The target is a bacterial carboxymuconolactone decarboxylase family protein.

Target sequence: MFDLQPEEKAALHAAMKPVAEIMEEIGWERRLCDLDETQVLTLIAVAVGGFQDAMHATARQDGPEVPF

Starting binder sequence: RSLFERALGRLSPNLRRALAEAVRNRYDRVGDPALSEEEVFRVVMEILQEAADNLSGREARRLRRFMRYPLFQALLRWIISVLKNAAQ

The two are predicted to dock like this:
């Protein structure tokens, strides 16, 4: 029995893509302690925005009633 | 423009400002290499909580809803894990 639906897993993976693009721009070798304030802000912002976009895409496929 | 500017532009000005201030207030803690992944996650959650507290209406409710959602928490933990395990 798994608790995570396939659509939820897909949404998580879709949200990870724009985050990975930011990490690619920063450089995968950079440590958290090496990031400047703007880079930290951008990662958090992209996580929020990417997750929002992924949830909206999932809702559209599943039906009209997701309040997000 | 840069990828960073496009990414930040996807957020409302209020959300972007609230996040920026919360990040500035905790930047030295986020970057502390002595913190474990779990401790960094908690600092990030504090950033999001402060941002939500400085928002109102629908934006505040949406951000607080994301903060409780296990998938969003998993996304944040993944980011932290990657950055904590970056090449030596």
């Amino acid at each position: 029995m798994f608790d995570l639906q396939p659509e939820e897993k897909a949404a998580l993976h879709a949200a990870m893509k724009p985050v990975a693009e930011i990490m690619e721009e920063i450089g995968w070798e950079r440590r958290l302690c090496d990031l400047d304030e703007t880079q930290v802000l951008t990662l958090i912002a992209v996580a929020v925005g990417g997750f929002q976009d992924a949830m909206h895409a999932t809702a559209r496929q599943d039906g009209p009633e997701v309040p997000f | 423009r840069s990828l960073f500017e496009r990414a930040l532009g996807r957020l409302s000005p209020n959300l972007r400002r609230a996040l920026a201030e919360a990040v500035r207030n905790r930047y030295d803690r986020v970057g502390d290499p002595a913190l474990s992944e779990e401790e960094v996650f908690r600092v990030v959650m504090e950033i999001l909580q402060e941002a939500a507290d400085n928002l109102s209406g629908r934006e505040a409710r949406r951000l607080r809803r994301f903060m409780r959602y296990p998938l969003f928490q998993a996304l944040l933990r993944w980011i932290i894990s990657v950055l904590k395990n970056a090449a030596q």

All structures and outcomes here are computed predictions, not experimental measurements.

Does the binder's Leu71Gly variant retain less affinity for the target than the starting sequence?

Result: No, it is predicted to hold more. Leu71, in binder helix 5, lies against target Leu4, Glu8 and Phe51, whereas glycine makes a backbone hydrogen bond to Glu8. Removing the side chain may let the backbone approach more closely. This variant becomes the parent sequence.

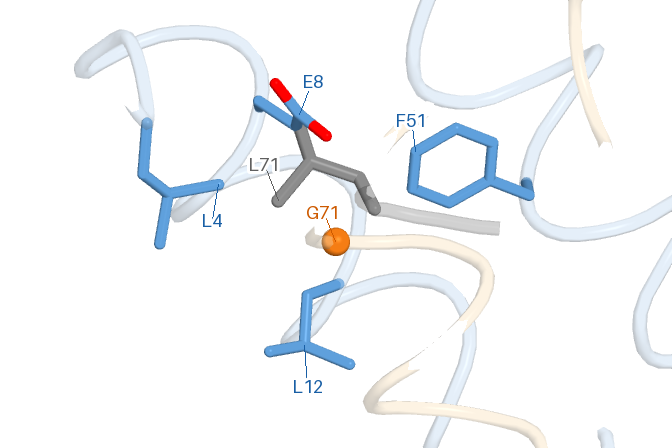
Leu71Gly, with the old side chain gray, the new residue orange, and target Leu4, Glu8, Leu12 and Phe51 blue. Throughout, dashed lines are the polar contacts of just the one model drawn; the text counts only contacts that most of the models share.

Does Lys84Arg disrupt the binder's association with the target?

Result: No, modelled association is unaffected. The helix 5 lysine only grazes target Leu32, and arginine finds no lasting partner. Like any replacement that brings no improvement, it is not carried forward.

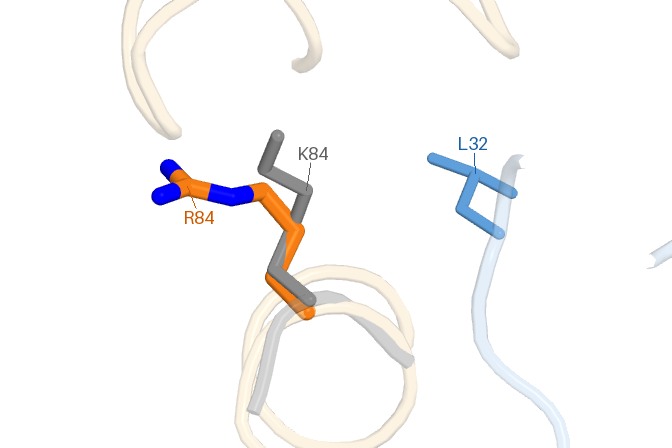
Lys84Arg beside target Leu32.

After Arg10His + Ile79Val, does the binder bind more or less avidly?

Result: Apparently neither; predicted binding looks unchanged. In helix 1, histidine turns a salt bridge with target Asp53 into a hydrogen bond. In helix 5, the shorter valine hardly reaches target Val19 and Met23. New packing elsewhere, including binder Leu83 against target Met23, may compensate.

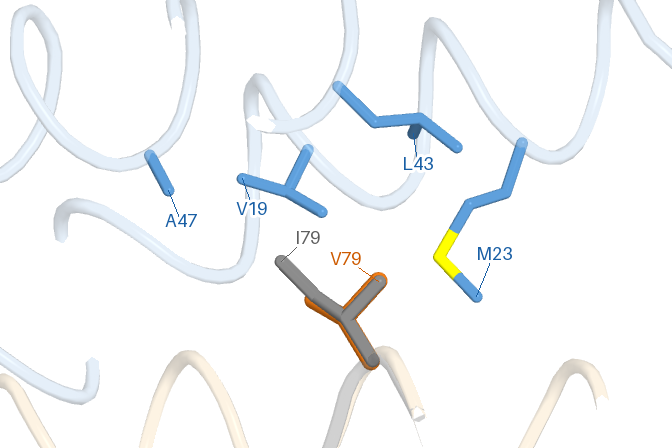
Ile79Val with target Val19, Met23, Leu43 and Ala47.

Would Tyr27Arg + Ile79Trp be a gain or a loss for binding?

Result: Neither one, as computed. Arginine in helix 2 keeps the hydrogen bond to the target's Leu35 backbone and adds one to Cys33, but gives up packing against Leu35, Asp36 and Val40. Tryptophan extends position 79's reach to target Leu43 and Ile44, so the effects may cancel.

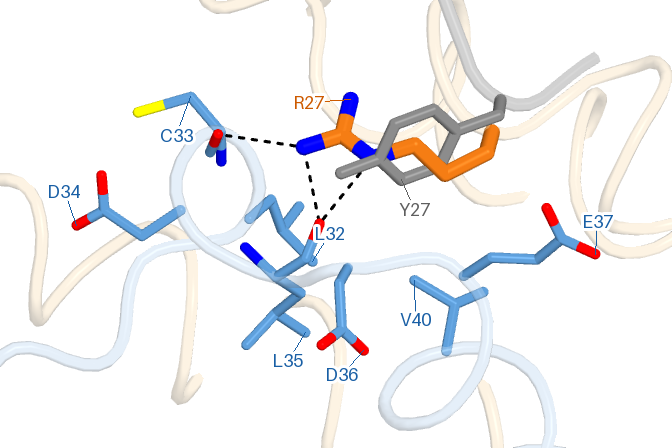
Tyr27Arg with target Cys33, Leu35, Asp36, Glu37 and Val40.

Should I expect Arg62Asp + Tyr69Ile to boost binding?

Result: No, expect no change. Position 62, in helix 4, loses only a faint contact with target Gln52. In the following loop, isoleucine keeps tyrosine's packing against target Glu8 and Phe51 but misses Met55, suggesting that contact is dispensable.

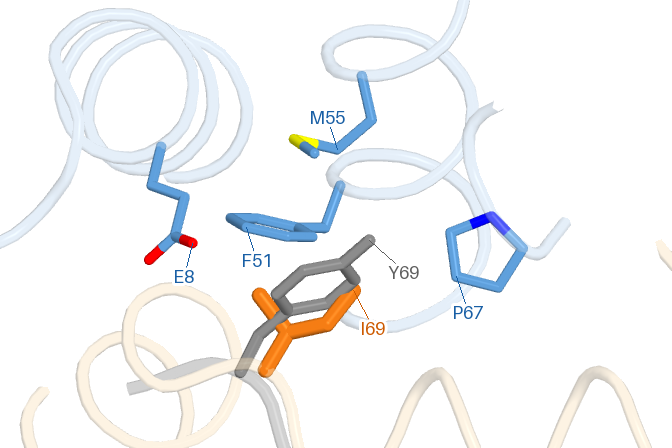
Tyr69Ile with target Glu8, Phe51 and Met55.

Does the Arg68Trp variant retain less affinity than the parent sequence?

Result: No, its predicted affinity is about the same. Neither side chain at this helix 4 position engages the target consistently, so the added aromatic surface seems to go unused.

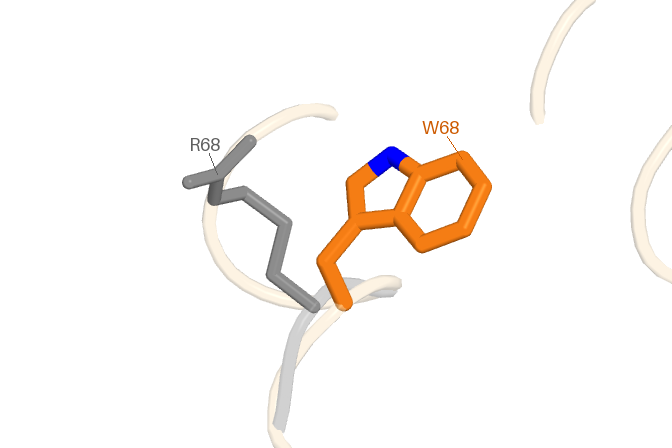
Arg68Trp, with no target residue near enough to draw.

Does Phe4Met + Phe66Leu disrupt association with the target?

Result: No, predicted association is promoted, and both replacements join the parent sequence. Methionine in helix 1 keeps target Ile22, Glu25, Gln39 and Thr42, losing Ile26. In helix 4, Phe66 meets only target Gln52, while leucine also reaches Val48 and Phe51. Leucine may fit this hydrophobic patch better, though neither replacement is tested alone.

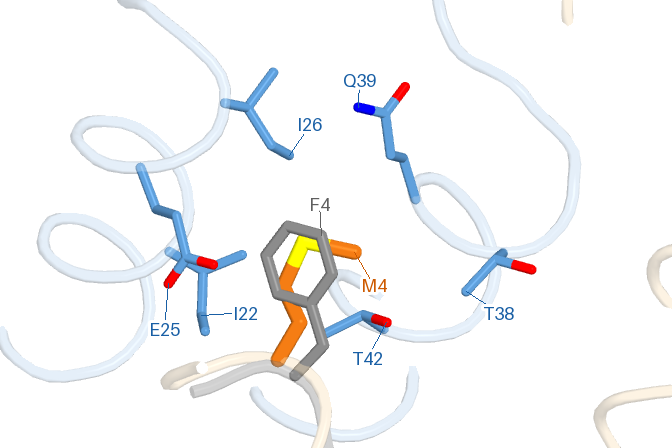
Phe4Met with target Ile22, Glu25, Ile26, Gln39 and Thr42.

After Tyr69Arg + Phe72Asp, does the binder bind more or less avidly?

Result: Far less avidly, according to the prediction. Arginine loses the loop tyrosine's contacts with target Glu8, Phe51 and Met55. In helix 5, Phe72 covers target Ala47, Val48 and Phe51, but aspartate keeps only Phe51. Burying a charge against this nonpolar surface is probably costly.

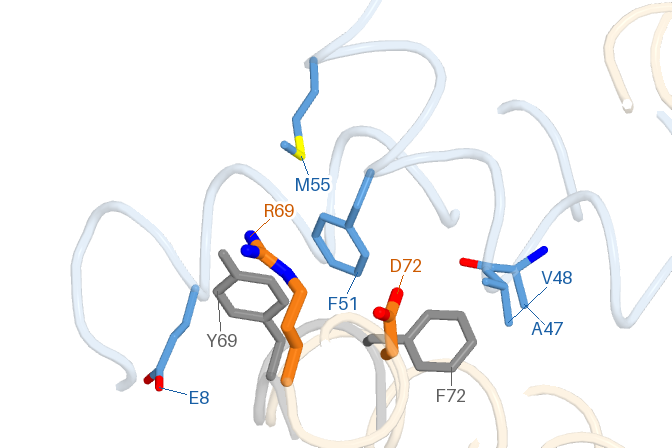
Tyr69Arg + Phe72Asp with target Glu8, Ala47, Val48, Phe51 and Met55.

Would Leu8Ile + Pro70Tyr be a gain or a loss for binding?

Result: Neither is predicted. Position 8, in helix 1, exchanges target Leu41 for Thr42. In helix 5, proline skims target Leu4 and Glu8, while tyrosine makes a backbone hydrogen bond to Glu8 without finding steady packing for its ring.

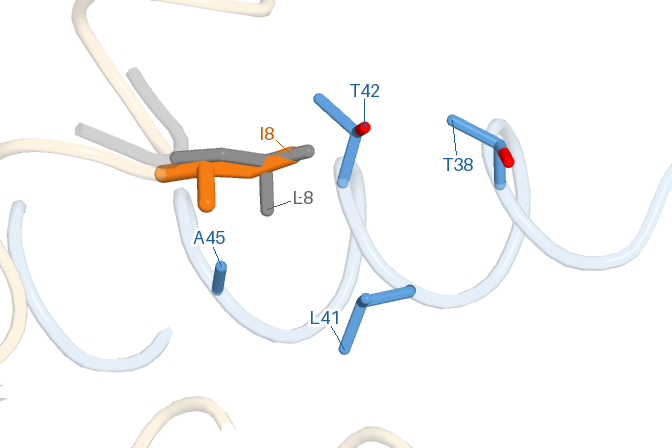
Leu8Ile with target Thr38, Leu41, Thr42 and Ala45.

Should I expect Tyr27His to boost binding?

Result: No, expect it to stay level. Histidine preserves the hydrogen bond to the target's Leu35 backbone and still rests against Asp36 and Glu37, but stops packing against Leu35 and Val40. A smaller hydrogen-bonding ring seems sufficient here.

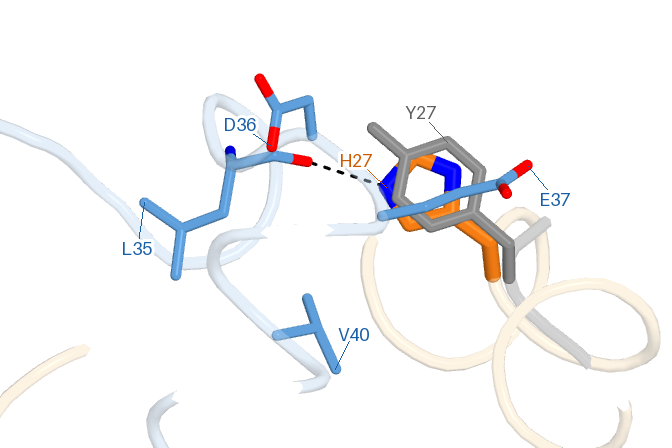
Tyr27His with target Leu35, Asp36, Glu37 and Val40.

Does the Ala20Lys + Tyr69Arg variant retain less affinity than the parent sequence?

Result: No, it retains about the same computed affinity. Lysine in helix 2 touches target Leu41, as alanine does. Arginine loses target Met55 but keeps Phe51 and Glu8, forming a salt bridge with the latter. Its tolerance here points to Phe72Asp as the likelier cause of the earlier large loss.

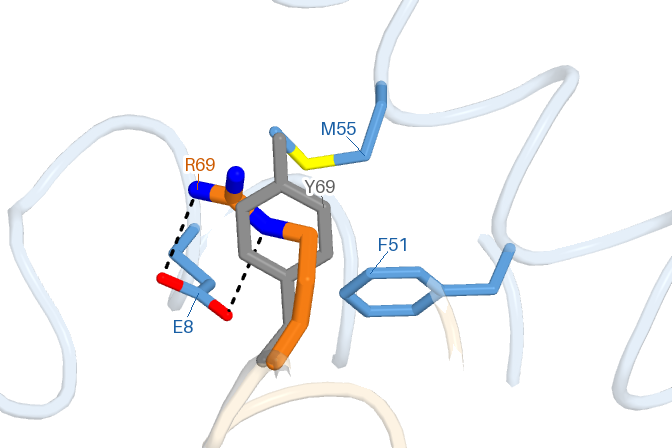
Tyr69Arg with target Glu8, Phe51 and Met55.

Does Ala20Leu + Val44Leu disrupt association with the target?

Result: No, association is predicted to be unaffected. Position 20 still meets target Leu41, while position 44, in helix 3, loosens its contact with target Ile44. Neither larger side chain finds a new partner, which may be why the bulk adds nothing.

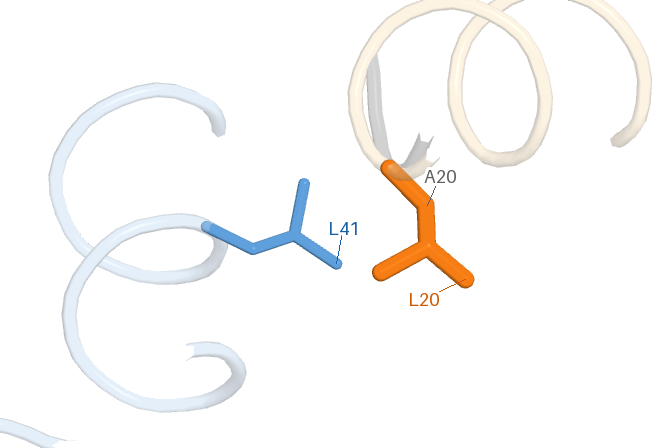
Ala20Leu beside target Leu41.

After Ala20Met + Gly71Phe, does the binder bind more or less avidly?

Result: Much less avidly, as modelled. Methionine keeps the contact with target Leu41. Phenylalanine gains target Phe51 but forfeits glycine's backbone hydrogen bond to Glu8, and some packing against target Leu32, Val40 and Ile44 disappears elsewhere. Since position 20 tolerates lysine and leucine, and glycine outperforms leucine at 71, bulk at 71 is the likelier problem.

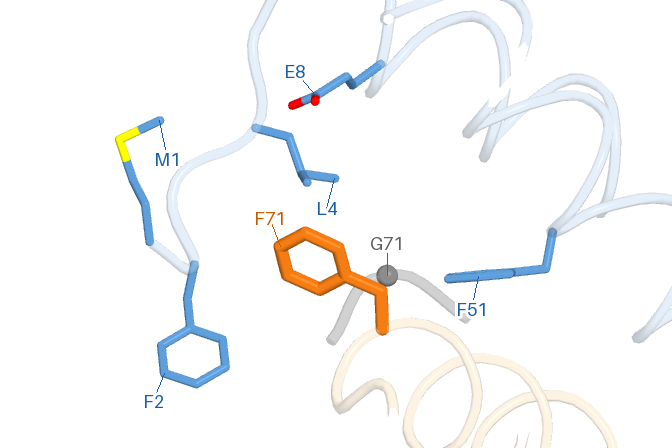
Gly71Phe with target Leu4, Glu8 and Phe51.

Would Met4Leu be a gain or a loss for binding?

Result: Neither one, by prediction. Leucine meets the same target residues as methionine: Ile22, Glu25, Gln39 and Thr42. This partly polar site appears to accept either medium-sized hydrophobic side chain.

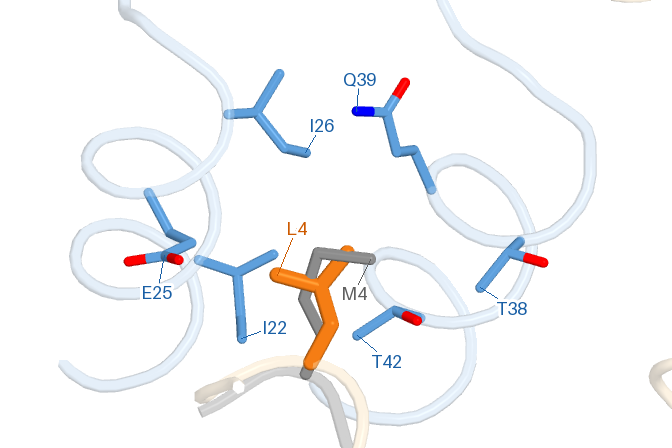
Met4Leu with target Ile22, Glu25, Gln39 and Thr42.

Should I expect Arg1Ser + Gly31Ile to boost binding?

Result: Yes, a boost is predicted, and both replacements enter the parent sequence. At the binder's N-terminus, arginine has no stable partner, whereas serine hydrogen-bonds to target Glu25. In helix 2, glycine only brushes target Leu32 and Cys33; isoleucine settles against that cysteine, as does binder Pro33. The hydrogen bond, the added nonpolar packing or both could be responsible.

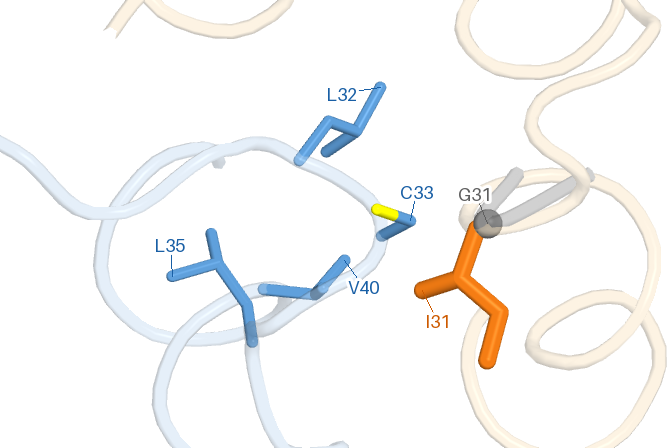
Gly31Ile with target Leu32, Cys33, Leu35 and Val40.

Does the Leu66Ala + Tyr69Ser variant retain less affinity than the parent sequence?

Result: No, modelled affinity holds about steady. Alanine gives up target Val48 and Phe51 and scarcely reaches Gln52. Serine loses target Met55, but keeps Phe51 and hydrogen-bonds to Glu8. The contacts do not readily explain why the lost packing is tolerated.

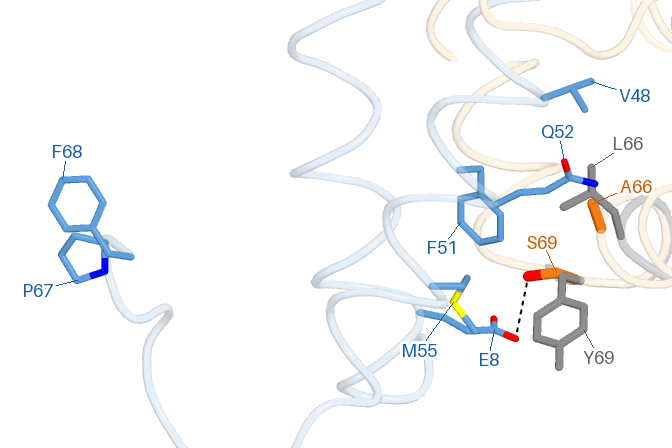
Leu66Ala + Tyr69Ser with target Glu8, Val48, Phe51, Gln52 and Met55.

Does Ala22Gly + Arg62Asp disrupt association with the target?

Result: No, computed association is essentially unaltered. Position 22, in helix 2, has no persistent target contact either way. Aspartate at 62 rests against target Phe68, which arginine only grazes, and reversing the charge here again seems to matter little.

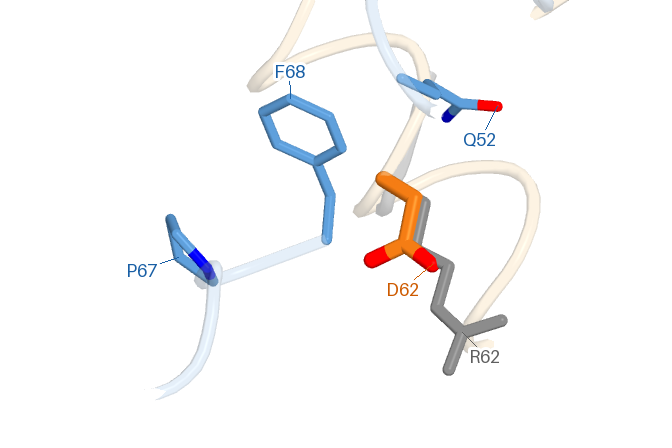
Arg62Asp with target Gln52, Pro67 and Phe68.

After Leu76Met, does the binder bind more or less avidly?

Result: Apparently neither; the prediction hardly moves. Leucine in helix 5 lightly touches target Ala47, and methionine adds only an equally faint contact with Ile44, probably too marginal to help.

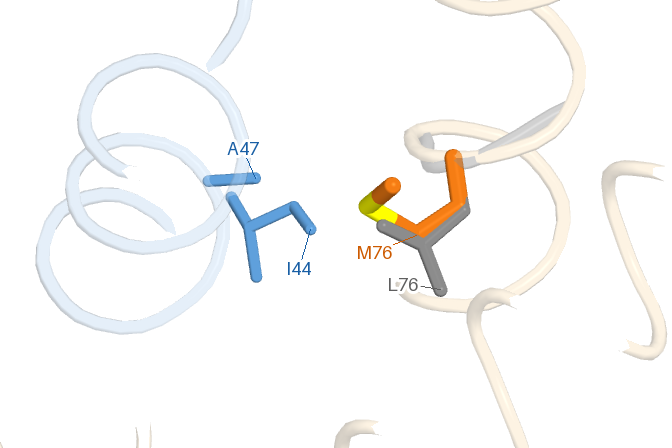
Leu76Met with target Ile44 and Ala47.

Which design fares best overall?

It carries Arg1Ser + Phe4Met + Gly31Ile + Phe66Leu + Leu71Gly. It is predicted to bind far better than the starting sequence, and its interface is modelled with confidence.

Its sequence: SSLMERALGRLSPNLRRALAEAVRNRYDRVIDPALSEEEVFRVVMEILQEAADNLSGREARRLRRLMRYPGFQALLRWIISVLKNAAQ

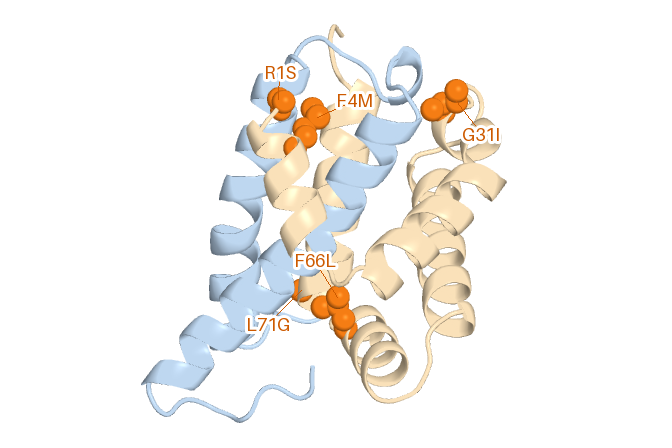
The final complex, with the target pale blue, the binder pale orange and side chains that differ from the start as orange spheres.

What does this target want from a binder?

The predictions favor a broad hydrophobic face, much of it on helix 5. Binder Phe72 and Leu75 together cover target Ala47, Val48 and Phe51, while binder Trp78, Ile79 and Val82 cover the patch around target Val19 and Met23. Binder Leu83 both packs against target Leu32 and hydrogen-bonds to it, backbone to backbone.

Around that face, they favor glycine at binder position 71 and are consistent with a hydrogen-bond donor at 27, facing the target's Leu35 backbone. Binder Met4 with Leu66, and Ser1 with Ile31, are favored as pairs, although leucine serves equally at 4 and alanine is tolerated at 66 alongside Ser69. Binder positions 20, 62 and 69 accept varied side chains.

The predictions argue most strongly against bulk at binder position 71 and a negative charge in place of Phe72, though both large losses come from variants with a second replacement.